# Editing a minibinder against ribosomal protein bL9

The target was bL9, a protein of the large subunit of the bacterial ribosome.

Target sequence, possibly only part of the protein: MKVLLIKDVKALGKAGEIKEVKDGYGQNFLIAKGFAKAATNEVLRKYESDKKKEAENLRFEIANLEKLKEELSKITLEISKPVGANGSLFGGVTKDEIAHALKEQSHIEIDKKSLECDTLKSLGIHEVSVKLGHAIHAKFNINIKAE

Starting design, a 94-residue helical minibinder: PSREQEYRRLNILLFQILRRARKFIEEPGTPEGRKLARQMTELFRALFALAERLGDPRLEPVLRAARALQEAVERGEAPEVIRRRLAEVNRLKQ

Folding the sequences together gives this model.
């Protein structure tokens, strides 16, 4: 019998593959345990429709993240900090502060762990990178000003 | 911030709304769908506040489409209705 694998099956194949198997193995193990479905025309058509929808959703997500990356590259966040006599920051600007500014000024909510920077320790313009997902990295500017 | 910076922030808000609306259509009645709806409520609020500060009549078509999308999501309209509202916003934002 032909079966569509819903899950990876060791020594048989990966999810999404169609395999010819003995009927007993197909019915009493693969299908019964939820590893596969019978490869009927209805099941195959549904599977291909679902895959196409998932691909379209992924393409839409990536396209919007690329647009977001482009817009971020052209904005500057503003952070004001108290400074010492030599222009050094008291304590610097942490990832927590950067993530907060990104949410407040650009409405982007990210885990601070997605920021690719060290603590910022000087006034002026700094470039910071952030992981947006799907291997997309954006860069944006932070202007650190004296209070 | 500069007027250019404010327009870029408006575009960022639109992209974030569109991303979440696309995902929301797939899961509207789930815990994840409810989280997406709450996030969109905050983003719509910020979008309309920023647009009001800008006062640019050229934004009215995309803002009208965004309001229609917001209403469709909040009312729990059918996925095909929400998808049509999403597509109109996407078309108008260029």
């Amino acid at each position: 019998m032909k079966v569509l694998l819903i899950k990876d099956v060791k020594a048989l194949g990966k999810a999404g593959e169609i395999k010819e198997v003995k009927d007993g193995y197909g019915q009493n193990f693969l299908i019964a345990k939820g590893f596969a479905k019978a490869a009927t025309n209805e099941v195959l058509r549904k599977y291909e429709s679902d895959k196409k929808k998932e691909a379209e959703n992924l393409r839409f997500e990536i396209a919007n993240l690329e647009k977001l990356k482009e817009e971020l590259s052209k904005i500057t966040l503003e952070i004001s900090k108290p400074v010492g006599a030599n222009g050094s920051l008291f304590g610097g600007v942490t990832k927590d502060e950067i993530a907060h500014a990104l949410k407040e000024q650009s409405h982007i909510e990210i885990d601070k762990k997605s920021l690719e920077c060290d603590t910022l320790k000087s006034l002026g313009i700094h470039e910071v990178s952030v992981k947006l997902g799907h291997a997309i990295h954006a860069k944006f500017n932070i202007n650190i000003k004296a209070e | 911030p500069s007027r250019e910076q404010e327009y870029r922030r408006l575009n960022i808000l639109l992209f974030q709304i569109l991303r979440r609306a696309r995902k929301f259509i797939e899961e509207p009645g789930t815990p994840e769908g409810r989280k997406l709806a709450r996030q969109m409520t905050e983003l719509f609020r910020a979008l309309f506040a920023l647009a009001e500060r800008l006062g640019d009549p050229r934004l009215e078509p995309v803002l009208r489409a965004a309001r229609a999308l917001q209403e469709a999501v909040e009312r729990g309209e059918a996925p095909e209705v929400i998808r049509r509202r999403l597509a109109e916003v996407n078309r108008l934002k260029q």

The site ran along the target's helix from N57 to K74, through I75 and T76, and across to Q105 through E109. The binder met it mainly with helix 1, helped by helices 2 and 4. All structures and binding changes here were computed by a model, not measured. Each variant edited the working design, meaning the best binder so far, and was compared with it.

## Around the target's E71 and H107

Set against the starting design, the L43Y variant was predicted to bind far worse. L43, in binder helix 2, had only grazed target H107, whereas tyrosine hydrogen-bonded to target E109. The binder shifted, and its Q5 lost hold of target K74, I75 and T76. The larger ring may have been hard to accommodate.

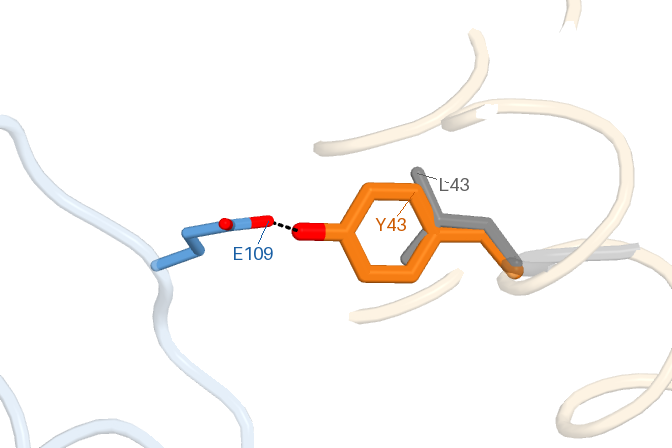
L43Y near target E109, with the old binder laid onto the new pose; the old side chain is gray, the new one orange and target residues blue. Here and below, any dashes link polar atoms that lie close in one sampled model; a bond that most other predictions lack is treated as absent in the text.

With Q5E and L13N in place, the working design remained much the better predicted binder. In helix 1, Q5 had hydrogen-bonded to the backbone of target K74 and T76, and L13 had rested against target H107. The variant could not be placed reliably. Glutamate lacks glutamine's hydrogen-bond donor and asparagine is more polar than leucine, so either edit could have been responsible.

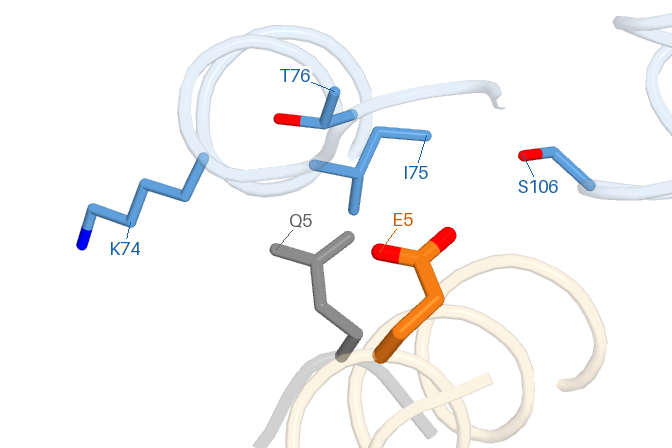
Q5E overlaid on the earlier pose, with target K74, I75, T76 and S106.

In a word, the prediction for R8D was worse. The binder's R8, in helix 1, had formed a salt bridge with target E71 and lain against target K74 and I75. Aspartate put a negative charge beside E71, probably turning attraction into repulsion. The binder shifted, and its Q5 again lost its backbone hydrogen bonds.

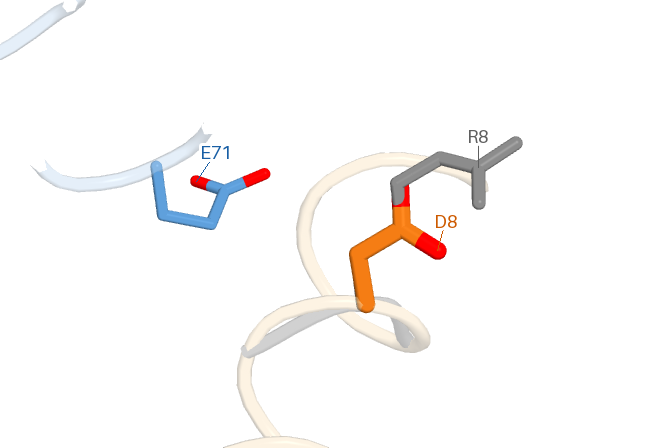
R8D beside target E71, with the old binder laid onto the new pose.

## Binder helix 4 and the middle of helix 1

The K93Q edit severely compromised predicted affinity. K93, at the end of binder helix 4, had only brushed target N64, yet the variant had no dependable binding mode. So slight a contact did not explain the loss.

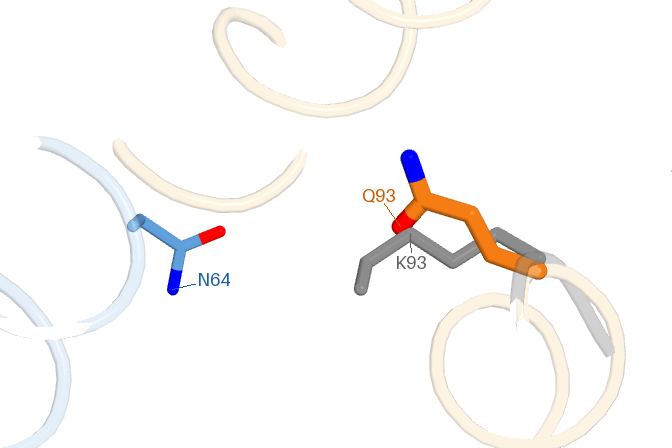
K93Q overlaid on the earlier pose, near target N64.

For I12V with E42K, predicted binding was far lower. The binder's I12 had nestled among target L68, E71, I75 and I108, while its E42, in helix 2, had just reached target K103. No trustworthy complex emerged. Valine might have underfilled the hydrophobic patch, or the new lysine might have repelled K103; the pair could not separate these possibilities.

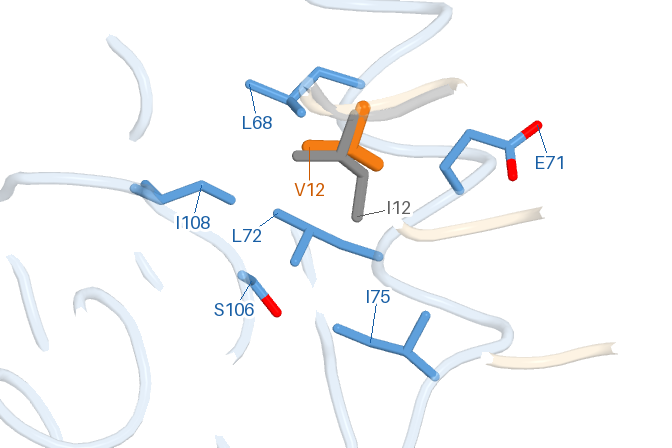
I12V overlaid on the earlier pose, among target L68, E71, L72, I75, S106 and I108.

All told, the variant with R19K and K93R was expected to bind much more weakly. The binder's R19 had formed a salt bridge with target E61 while lying along target N64 and L65; its K93 had been marginal. Both edits kept the positive charge, yet the model could not settle on a complex. Lysine's shorter reach may have mattered, but position 93 had already proved sensitive.

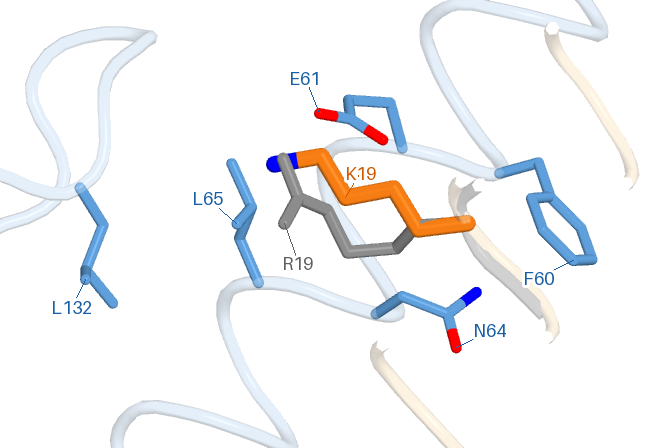
R19K overlaid on the earlier pose, with target F60, E61, N64, L65 and L132.

Compared with the working design, K93N was far inferior in predicted binding, and its placement was uncertain. Every variant replacing the binder's K93 had now failed, including one that kept the charge. Its faint contact with target N64 offered no explanation.

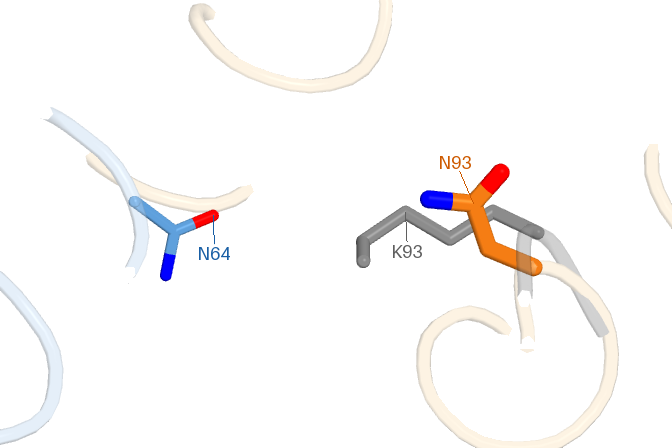
K93N overlaid on the earlier pose, near target N64.

With R22Q and N90Y in place, the working design was outperformed in the prediction. In binder helix 1, Q22 kept arginine's hydrogen bond to target N57 and its contact with target F60. In helix 4, Y90 settled against F60, which asparagine had hardly reached. The binder's N11 also gained a hydrogen bond to target E71. Aromatic cover for F60 plausibly helped, though neither edit was tested alone. Both were carried forward.

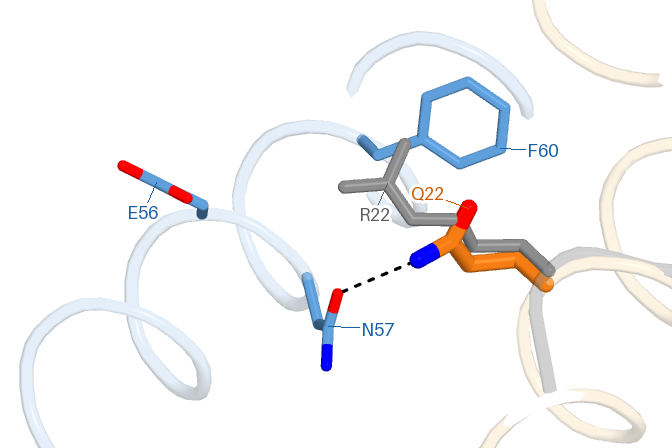
R22Q with target E56, N57 and F60.

The computed verdict on L18G was much worse. The binder's L18 had only skimmed target F60 and N64, but the glycine variant had no reliable placement. Glycine favors helices poorly and leaves a cavity, so the edit may have undermined helix 1 itself.

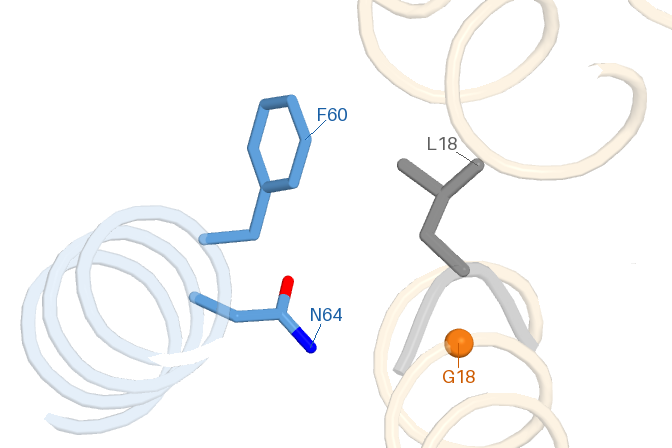
L18G near target F60 and N64.

## The target's N57 end and the flanks of the site

The A87R edit left predicted affinity about the same. Alanine, in binder helix 4, had made no lasting target contact; arginine hydrogen-bonded to target N57 and leaned on target F60. Meanwhile, the binder's R19 and K23 lost their salt bridges to target E61, so gains and losses may have cancelled. The edit was not kept.

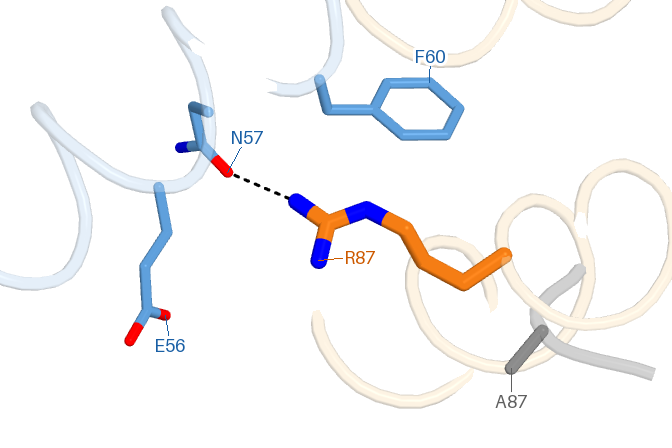
A87R with target E56, N57 and F60.

For Q16N with E26S, modelled binding was far lower, and the complex was poorly defined. In the working design's helix 1, Q16 touched target L68 and E26 hydrogen-bonded to target N57. Both replacements were shorter and may have fallen out of reach, but their effects could not be told apart.

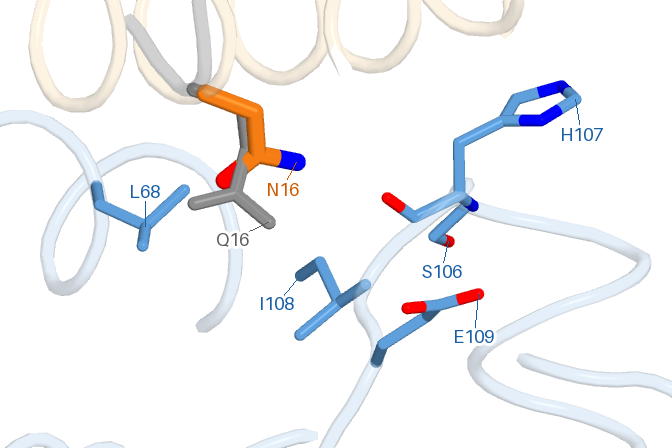
Q16N overlaid on the earlier pose, with target L68, S106, H107, I108 and E109.

Overall, the variant with R19Y and L86W was predicted to bind far more weakly, with no convincing placement. Tyrosine could not reproduce the salt bridge from binder R19 to target E61. Tryptophan added bulk where binder L86 already met target F60. Either change might have spoiled the fit.

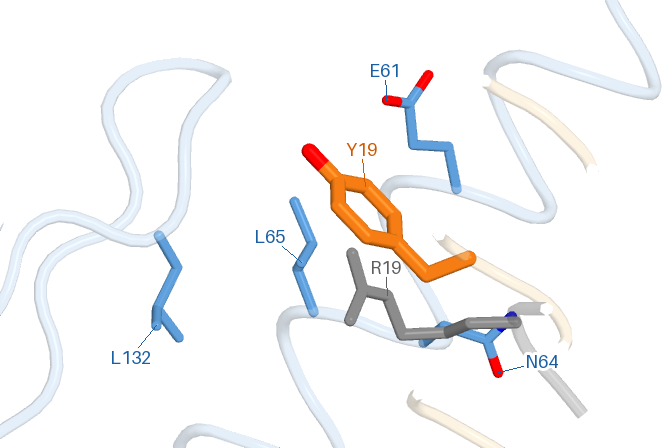
R19Y with target E61, N64, L65 and L132.

Set against the updated working design, L43Y was again far inferior in the prediction. The binder's leucine had scarcely met target H107, and this time the tyrosine variant could not be positioned with confidence. The repeat supported the inference that this spot had little room for a ring.

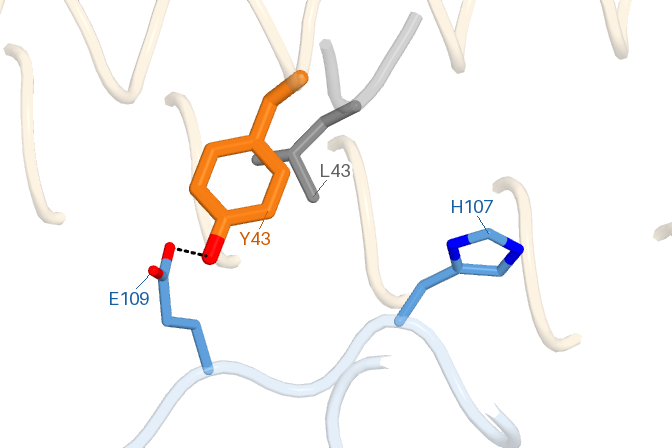
L43Y near target H107 and E109.

## The central face and its margins

With F15I in place, the working design was surpassed in predicted binding. Phenylalanine, midway along binder helix 1, had lain against target K67 and E71. Isoleucine instead contacted target N64, K67 and L68, suggesting that a compact, branched side chain fitted this helix surface better. The binder's Y90 gained a hydrogen bond to K67, while its N11 lost the one to E71. F15I was carried forward.

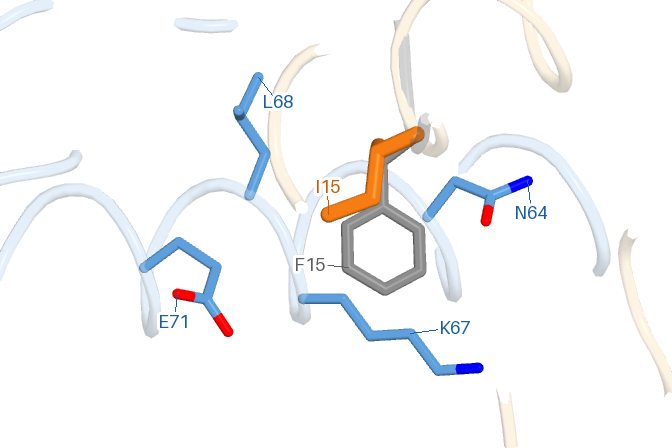
F15I with target N64, K67, L68 and E71.

The prediction for R83M was, in a word, neutral. Neither arginine nor methionine at this position in binder helix 4 held a persistent target contact, which probably explained the indifference. The working design kept R83.

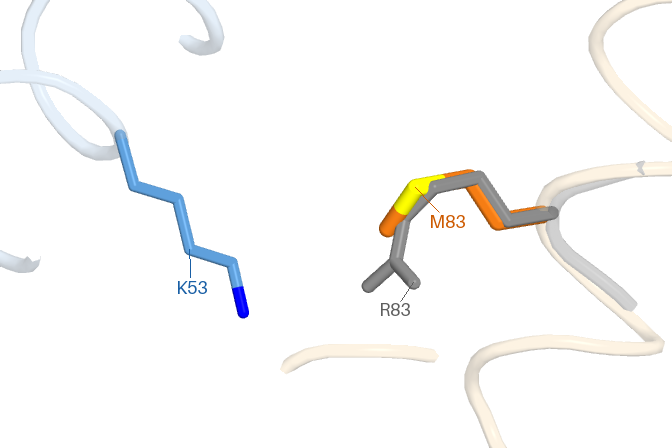
R83M with target K53.

Together, L13Y and R20F spared predicted affinity without improving it. In binder helix 1, Y13 preserved leucine's contact with target H107, and F20 reached target E109, where arginine had made no regular contact. The binder shifted, its R9 and I12 gaining H107 as its Q5 let go of target K74 through T76. This looked like an even trade, and neither edit was kept.

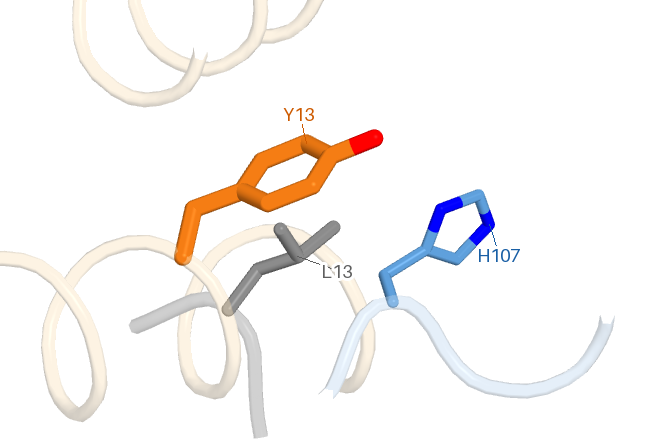
L13Y beside target H107.

For R19S with A87R, predicted binding was lower. The binder's S19 hydrogen-bonded to target E61 but lost arginine's salt bridge and its contacts with target N64 and L65. Binder R87 merely brushed target E56. Since A87R alone had been neutral in an earlier design, serine was the likelier cause, though it was never tested alone.

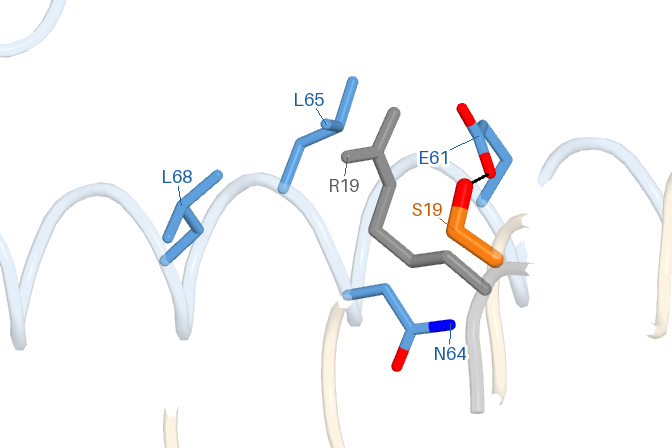
R19S with target E61, N64, L65 and L68.

## What the target asked of a binder

The best design overall carried F15I, R22Q and N90Y. It was predicted to bind better than the starting design, with a confidently modelled interface.

Final design: PSREQEYRRLNILLIQILRRAQKFIEEPGTPEGRKLARQMTELFRALFALAERLGDPRLEPVLRAARALQEAVERGEAPEVIRRRLAEVYRLKQ

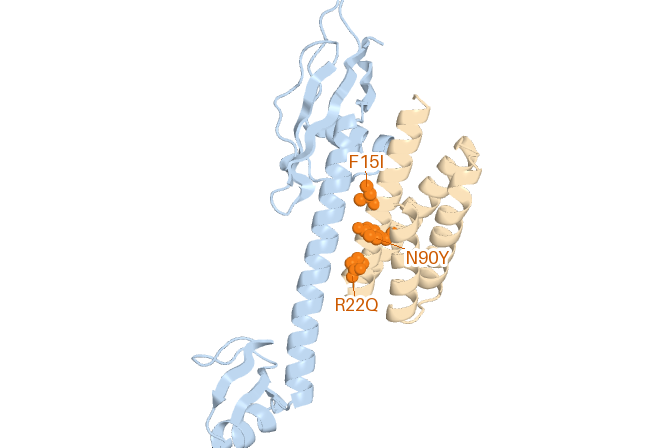
The final complex, with the target pale blue, the binder pale orange and side chains that differ from the start as orange spheres.

The predictions favored a branched hydrophobic center on binder helix 1, with I12 against target L68, I75 and I108, and I15 against target N64, K67 and L68. Long, positive side chains flanked it: binder R8 paired with target E71, and binder R19 and K23 with target E61. The evidence for R19 came only from paired edits, and one variant lost the E61 bridges at no net cost.

At one end, the favored design covered target F60 with binder Q22, L86 and Y90, and offered hydrogen bonds from binder Q22 and E26 to target N57. Binder Y90 and Q94 hydrogen-bonded to target K67. At the other end, binder Q5 and R9 engaged the target's backbone, and binder L13 met target H107.

In the binder, the predictions argued against a negative charge at 8, glycine at 18, tyrosine at 43 and replacing K93. The last three positions hardly contacted the target, so a light contact did not make a residue safe to change.